The target is a DUF5615 domain-containing protein.

Target sequence: MSFLRRSWKKLRIVVDENVDYRIMKYLRNEGFNIISVLEDYRSISDQAVLSLAKEKGALILTEDKDFGGWVFSYKEKNIGIIFLRYKPNEIKEISHTLLRLLQKYGSALTKKFTVIRANKIRIRELL

Starting nanobody, numbered sequentially along the chain: QVQLVESGGALVQPGGSLRLSCAASGFTSDLSDTRWYRQAPGKEREWVATISDDGDYTAYEDSVKGRFTISRDDARNTVYLQMNSLKPEDTAVYYCAKLVQLGGELDFQWSWGQGTQVTVSS

Here is the predicted structure of the unmutated complex.
């Protein structure tokens, strides 16, 4: 096990309700600390998801483009958000890309806006 | 200029073995994981295997686990796919792809090779 894998074990990830459950399960099975909105909170607002992530010091994982636009509008610099953009047949690819990014850059993403697509990863400051 | 060159594709009988190579030039990325994909005629391209840039993480599609092994040779900047116990279902064009950092930005894009044909037929 690499040193980088052990450092990510303290990372917390709030997984939004709209994320495919298979992706959430994959991360949990790999040992990530997952807070599932679907399982634990169900049907809370985007504002409440943001507040939860801030309280827990967690990244937000989502597929909802409207959520990302909302966070940009609020200029919050201390919230890390990862957007997944993929086709149904790319779930395994995206899951593996997401895993590797979290293992290598996880704590550094807590202040970034990250978009993961089948053919690219884009990481930006939130302002 | 980033280039990936696959080699090693051939016609083999069921049960045979092949080793594919993916030689890379021009890469300087810190996150430069390499993947093998395959595409059979009339089908969508599917992921086969992944190896991380430090070699510590590997993963395989379920249908190839135990038969295929991905490995790397850093001195030659080359990634291999050892394919054993080949089946007709493994017939496809095999592509390697490597994650490349764009211009010193925190952007990464998959760069693809041209592919190498593997045919498993009696």

All structures and binding effects described here are computed, not measured.

The first mutant carries W110H in the binder's CDR3. W110 lies against target N119, pairs backbones with it, and hydrogen-bonds to the backbone of target A118. The predicted effect of W110H on binding is a probable impairment. The mutant has no reliable modelled pose, but histidine may be too small to fill the space of the indole ring.

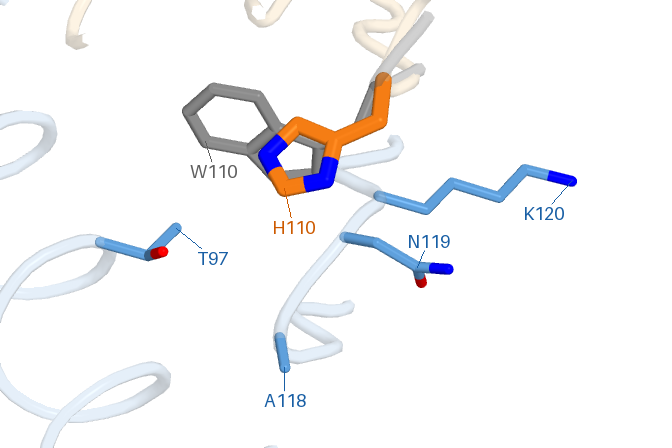
W110H near target A118 and N119, with the old side chain in gray, the new one in orange and target residues in blue. Throughout, dashed lines are the polar contacts of just the one model drawn; the description keeps to bonds found in a majority of the models.

L31D replaces a CDR1 leucine that rests on the target's helical residues L101, K104 and Y105. L31D is predicted to leave the nanobody a weaker binder. Its new contacts are uncertain, though a carboxylate would presumably be costly to bury against leucine and tyrosine, even with a lysine nearby.

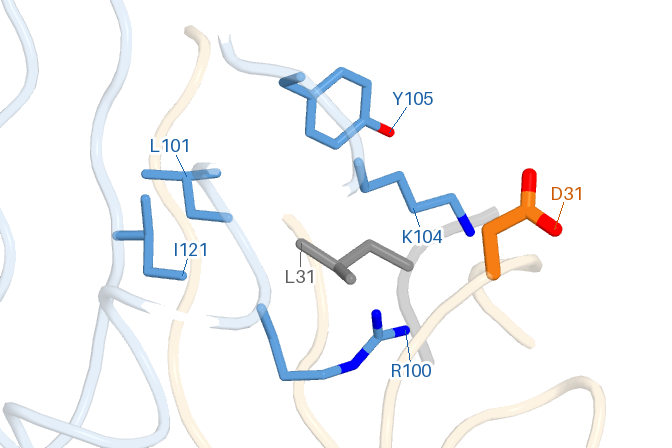
L31D, overlaid on the parent's pose, beside target L101, K104 and Y105.

L31Y puts an aromatic ring in place of the same leucine, next to target L101, K104 and Y105. Relative to the parent sequence, it likely makes a looser binder, according to the prediction. No dependable pose emerges; the ring's bulk or its polar hydroxyl could be responsible.

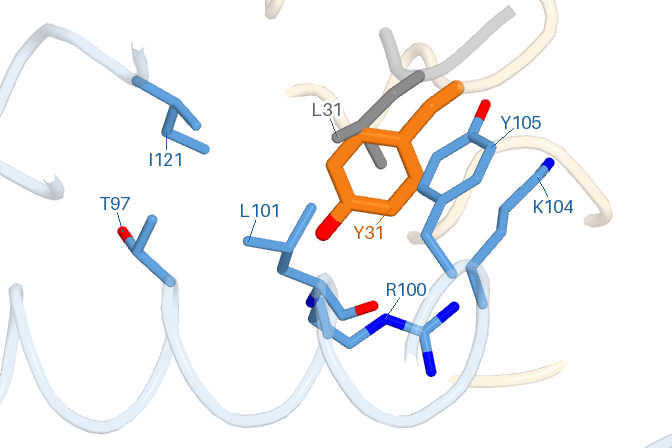
L31Y with target R100, L101, K104 and Y105.

D53P/F108I alters two loops. In CDR2, D53 forms salt bridges with target R100 and K104, while in CDR3, F108 touches target I121 and pairs with its backbone. The computed effect on the binder's hold is a loosening. The complex cannot be modelled with confidence. Proline removes a charge and isoleucine removes a ring, and either loss could matter.

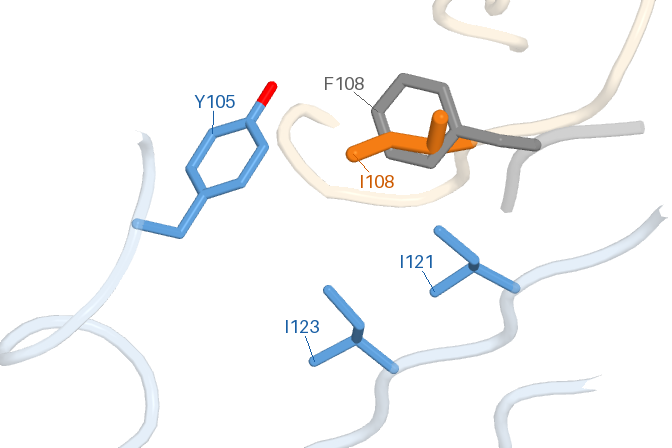
F108I with target Y105, I121 and I123.

D33Y/S52D changes two binder residues that touch target R100, with D33 also forming a salt bridge to it. With these replacements, the nanobody is expected to bind less readily. Its placement is unresolved, but the result suggests that an acid at position 52 cannot simply stand in when position 33 becomes a bulky tyrosine.

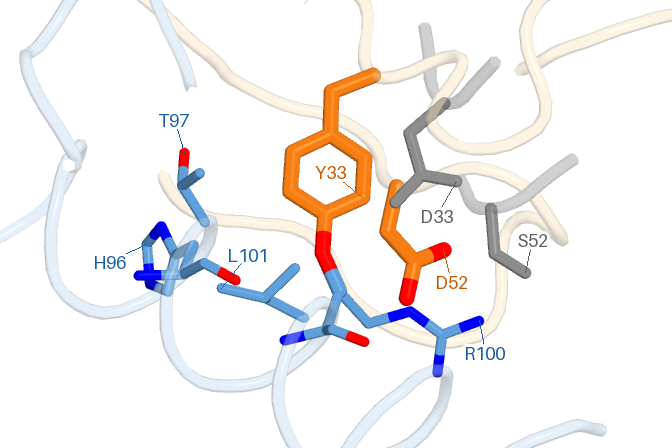
D33Y/S52D with target H96, T97, R100 and L101.

Y57F removes the hydroxyl from a CDR2 tyrosine that hydrogen-bonds to target Y26 and leans on target L99 and R100. The prediction for Y57F is a large probable improvement, and this mutant becomes the parent sequence. F57 gives up the hydrogen bond, keeps the other two contacts and adds target H96. Without its hydroxyl, the ring may settle more closely against the helix. A hydrogen bond is not always a net gain, since its partners must shed water to form it.

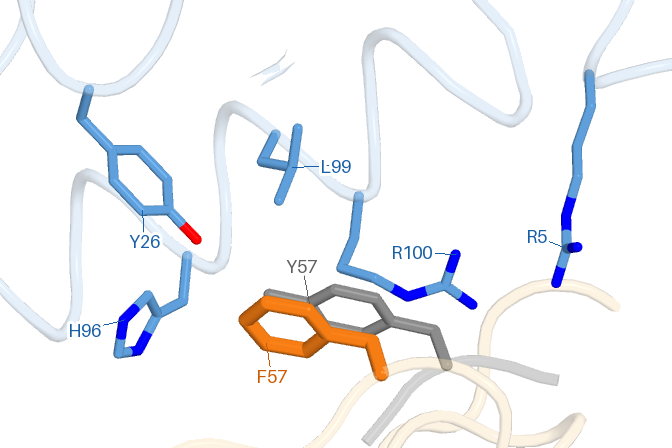
Y57F with target Y26, H96, L99 and R100.

W110V puts a small branched side chain where the binder's tryptophan meets target A118 and N119. It is predicted to leave the nanobody a much weaker binder. No trustworthy pose is available, but valine has neither the indole's broad surface nor its hydrogen-bond donor, and this target loop may need both.

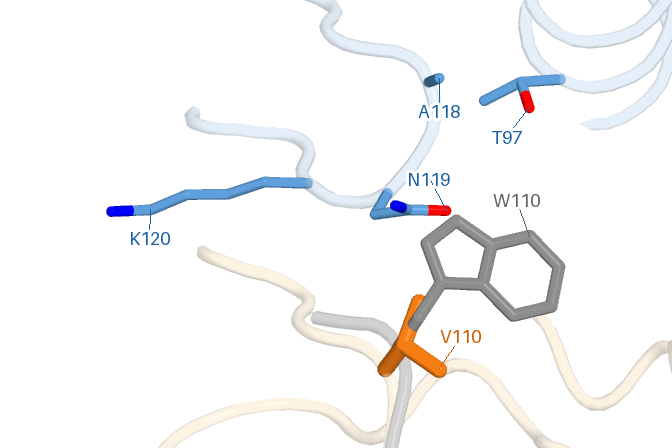
W110V with target T97, A118, N119 and K120.

R35T shortens a CDR1 arginine that lies along target E93 and hydrogen-bonds to that residue's backbone and to target T97. Compared with the parent sequence, the mutant is expected to be a far looser binder. Its contacts cannot be assigned; threonine is probably too short to span the same gap.

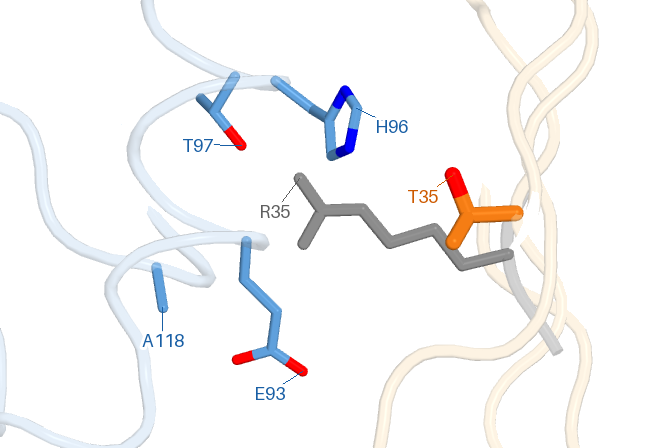
R35T with target E93, H96, T97 and A118.

D107E lengthens a CDR3 acid by one methylene group. D107 touches target R122, hydrogen-bonds to the backbone of target I123 and forms a salt bridge with target R124. The modelled effect is a tighter hold, and D107E is carried forward. E107 forms salt bridges with target K120, R122 and R124, so its longer reach appears to suit this basic stretch. Elsewhere, binder L31 loses contact with target L101 and Y105.

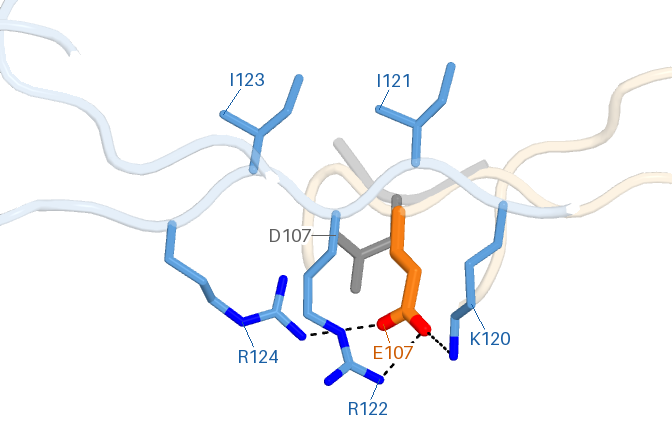
D107E with target K120, R122, I123 and R124.

L31F/L106W exchanges two binder leucines for aromatic residues. L31 now touches only target R100, while L106, in CDR3, rests on target I123 and pairs with its backbone. So modified, the nanobody is predicted to bind more readily, and both replacements enter the parent sequence. F31 contacts target R100, L101, K104 and Y105. W106 keeps the leucine's interactions and adds target Y105 and K112, and binder D30 gains a salt bridge to target K104. The rings plausibly fill space around target Y105, though neither can be credited alone. The contrast with L31Y hints that the hydroxyl was the difficulty there, but the backgrounds differ.

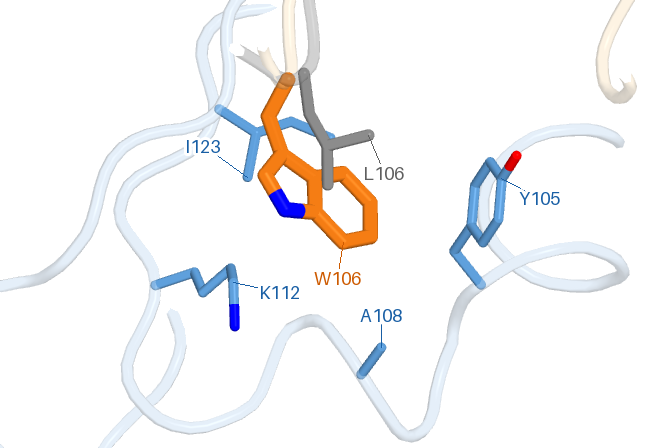
L106W with target Y105, A108, K112 and I123.

W110T introduces a small polar residue in place of the tryptophan that bonds to target A118 and N119. The computed result is a large probable impairment. T110 still touches and hydrogen-bonds to N119, but has no bond to A118. Binder R35 now bonds to the A118 backbone and leaves target E93, and binder D30 loses its salt bridge. As with histidine and valine, a smaller side chain seems unable to replace the indole, even when the backbone pairing survives.

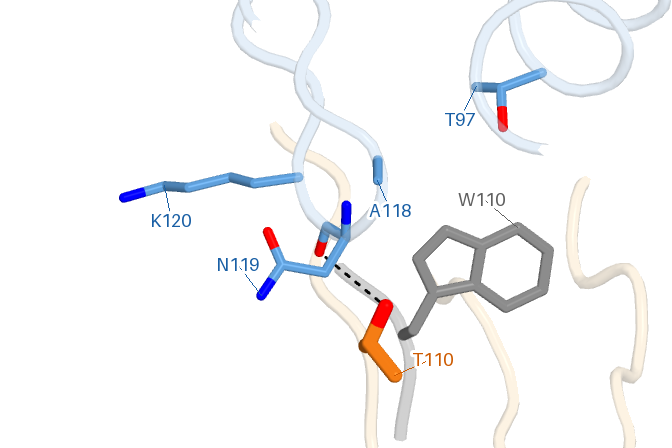
W110T with target T97, A118, N119 and K120.

D30E/F108N changes CDR1 and CDR3. D30 holds target K104 through a backbone hydrogen bond and a salt bridge, while F108 sits against target Y105 and I121 and pairs backbones with the latter. The pair is predicted to leave the nanobody a much weaker binder, with no well-defined pose. A polar amide on a hydrophobic patch is a plausible cause, although the longer acid may contribute.

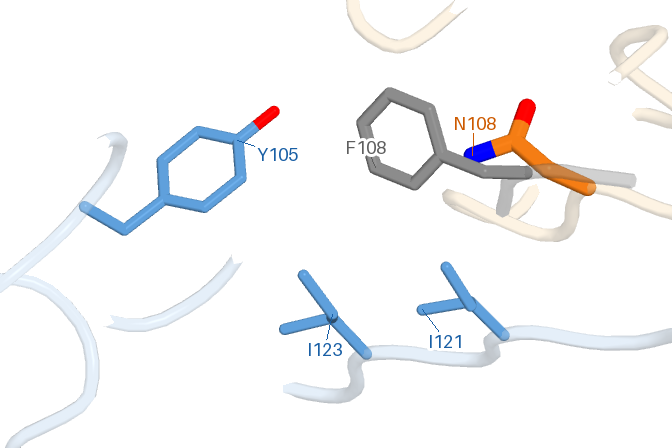
F108N with target Y105, I121 and I123.

S52D/F108Y adds a charge where binder S52 touches target R100, and a hydroxyl to the ring lying on target Y105 and I121. Relative to the parent sequence, the prediction is a far looser binder. No reliable contacts are available to explain this. S52D also occurs in the earlier D33Y/S52D mutant, which casts suspicion on it, but burial of the tyrosine hydroxyl could equally be at fault.

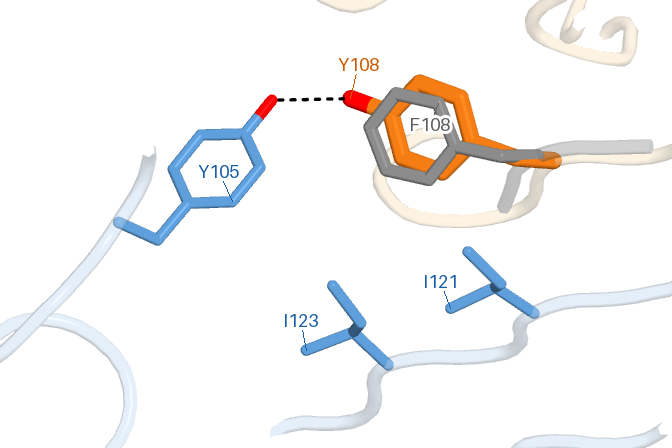
F108Y with target Y105, I121 and I123.

R35S trims the binder arginine that reaches target E93 and T97. Its computed effect is a much looser hold. S35 makes no consistent contact with the target. Binder W47 also loses target K92 and E93, and binder F57 loses target H96, although binder E61 gains a salt bridge to K92. Together with R35T, this suggests that the long arginine both anchors the helix and helps seat its neighbors.

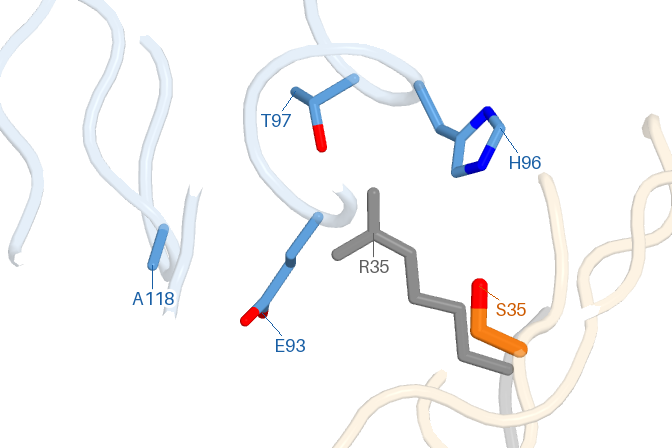
R35S with target E93, H96, T97 and A118.

D30G removes the side chain of the binder aspartate that forms a salt bridge with target K104. Carrying D30G, the nanobody is expected to bind about as before, and the parent sequence is retained. G30 keeps the backbone hydrogen bond to K104, and binder F31 gains contact with target I121. The salt bridge may be worth little, or the new packing may offset its loss.

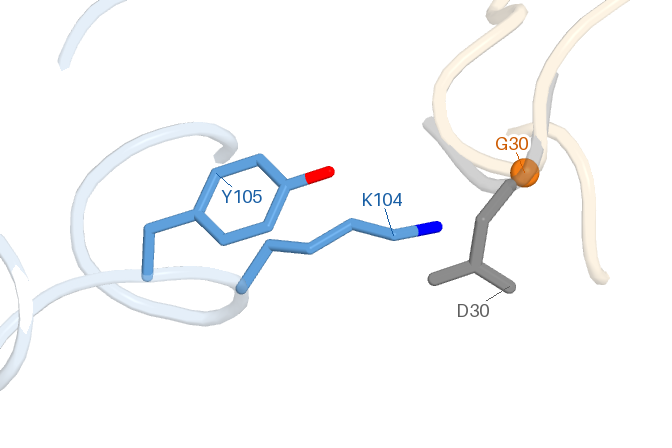
D30G with target K104 and Y105.

R35M/E107N neutralizes two binder residues: R35, which bonds to target E93 and T97, and E107, whose salt bridge in the current parent is to target R122. The predicted effect is a large probable impairment. The pose is uncertain, and the two effects cannot be separated. Methionine is long but lacks arginine's hydrogen-bond donors, while asparagine cannot form a salt bridge.

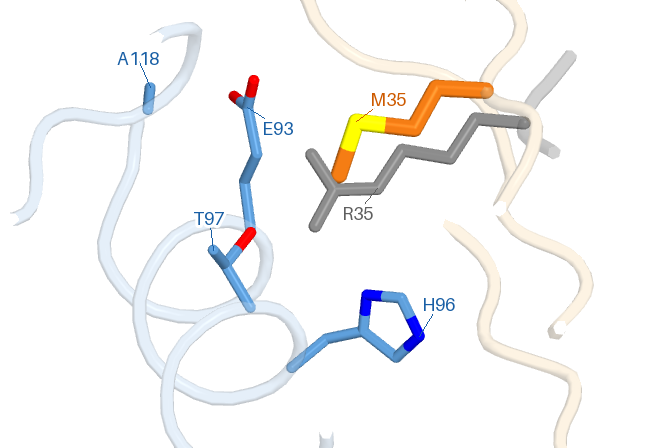
R35M with target E93, H96, T97 and A118.

F108W enlarges the binder ring that contacts target Y105 and I121. It is predicted to leave the nanobody an about equally good binder, and it is not carried forward. W108 preserves those contacts and the backbone pairing and adds target I123, while binder F31 reaches target I121. The site apparently has room for a larger ring without rewarding it.

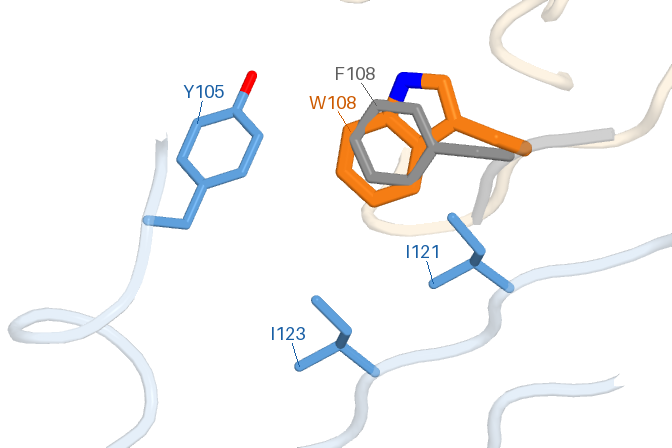
F108W with target Y105, I121 and I123.

F57S/W106V replaces two binder rings. F57 covers target H96, L99 and R100, and W106 covers target Y105, K112 and I123. Against the parent sequence, the mutant is computed to be a far looser binder. S57 only hydrogen-bonds to H96, which binder T50 now touches, and V106 retains only the packing and backbone pairing with I123. Binder D30 loses its salt bridge, and binder E44 its hydrogen bond to target N89. Reduced hydrophobic burial at either or both sites is the likely cause.

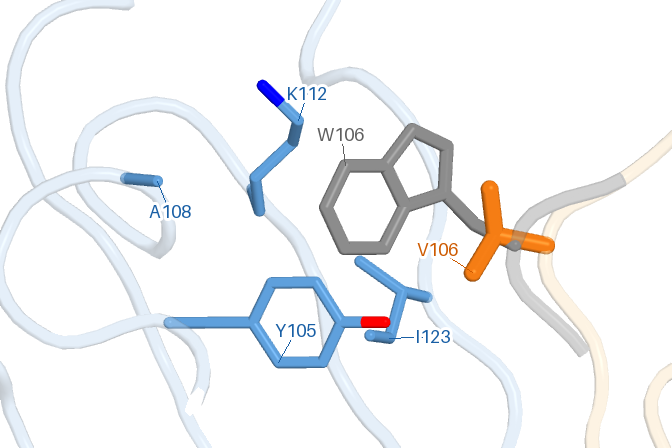
W106V with target Y105, A108, K112 and I123.

The best design overall carries L31F/Y57F/L106W/D107E and is predicted to bind far better than the starting nanobody.

Final sequence: QVQLVESGGALVQPGGSLRLSCAASGFTSDFSDTRWYRQAPGKEREWVATISDDGDFTAYEDSVKGRFTISRDDARNTVYLQMNSLKPEDTAVYYCAKLVQLGGEWEFQWSWGQGTQVTVSS

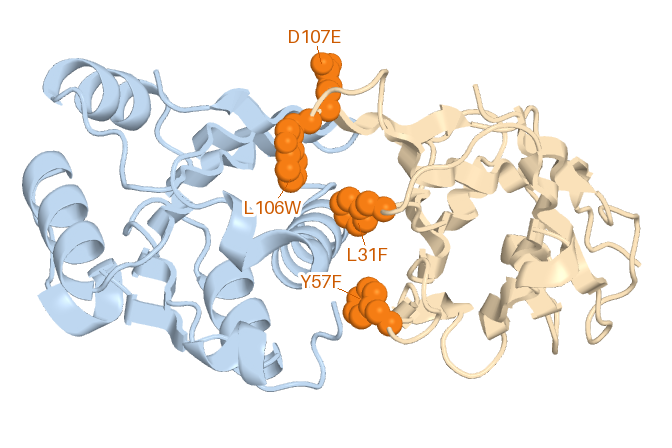
The whole final complex, with the target in pale blue, the binder in pale orange and side chains that differ from the start as orange spheres.

The predictions favor a binder that grips both the target helix from K92 to Y105 and the target loop and strand from A118 to I123. Against the helix, they favor phenylalanine at binder position 57 and arginine at 35. Binder D33 and D53 complement the helix's basic residues, and framework Y37 and W47 add contacts, although none of these four is tested alone. Phenylalanine at 31 and tryptophan at 106 are favored as a pair, both touching target Y105. Along the strand and loop, binder positions 106, 108 and 110 pair with the target backbone, with glutamate preferred at 107, phenylalanine or tryptophan at 108, and tryptophan at 110. The side chain at binder position 30 appears dispensable.

The predictions disfavor short side chains at binder position 35, smaller ones at 110, and aspartate or tyrosine at 31. On the less direct evidence of double mutants, they also argue against aspartate at 52, against isoleucine, asparagine or tyrosine at 108, and against removing the rings at 57 and 106 together.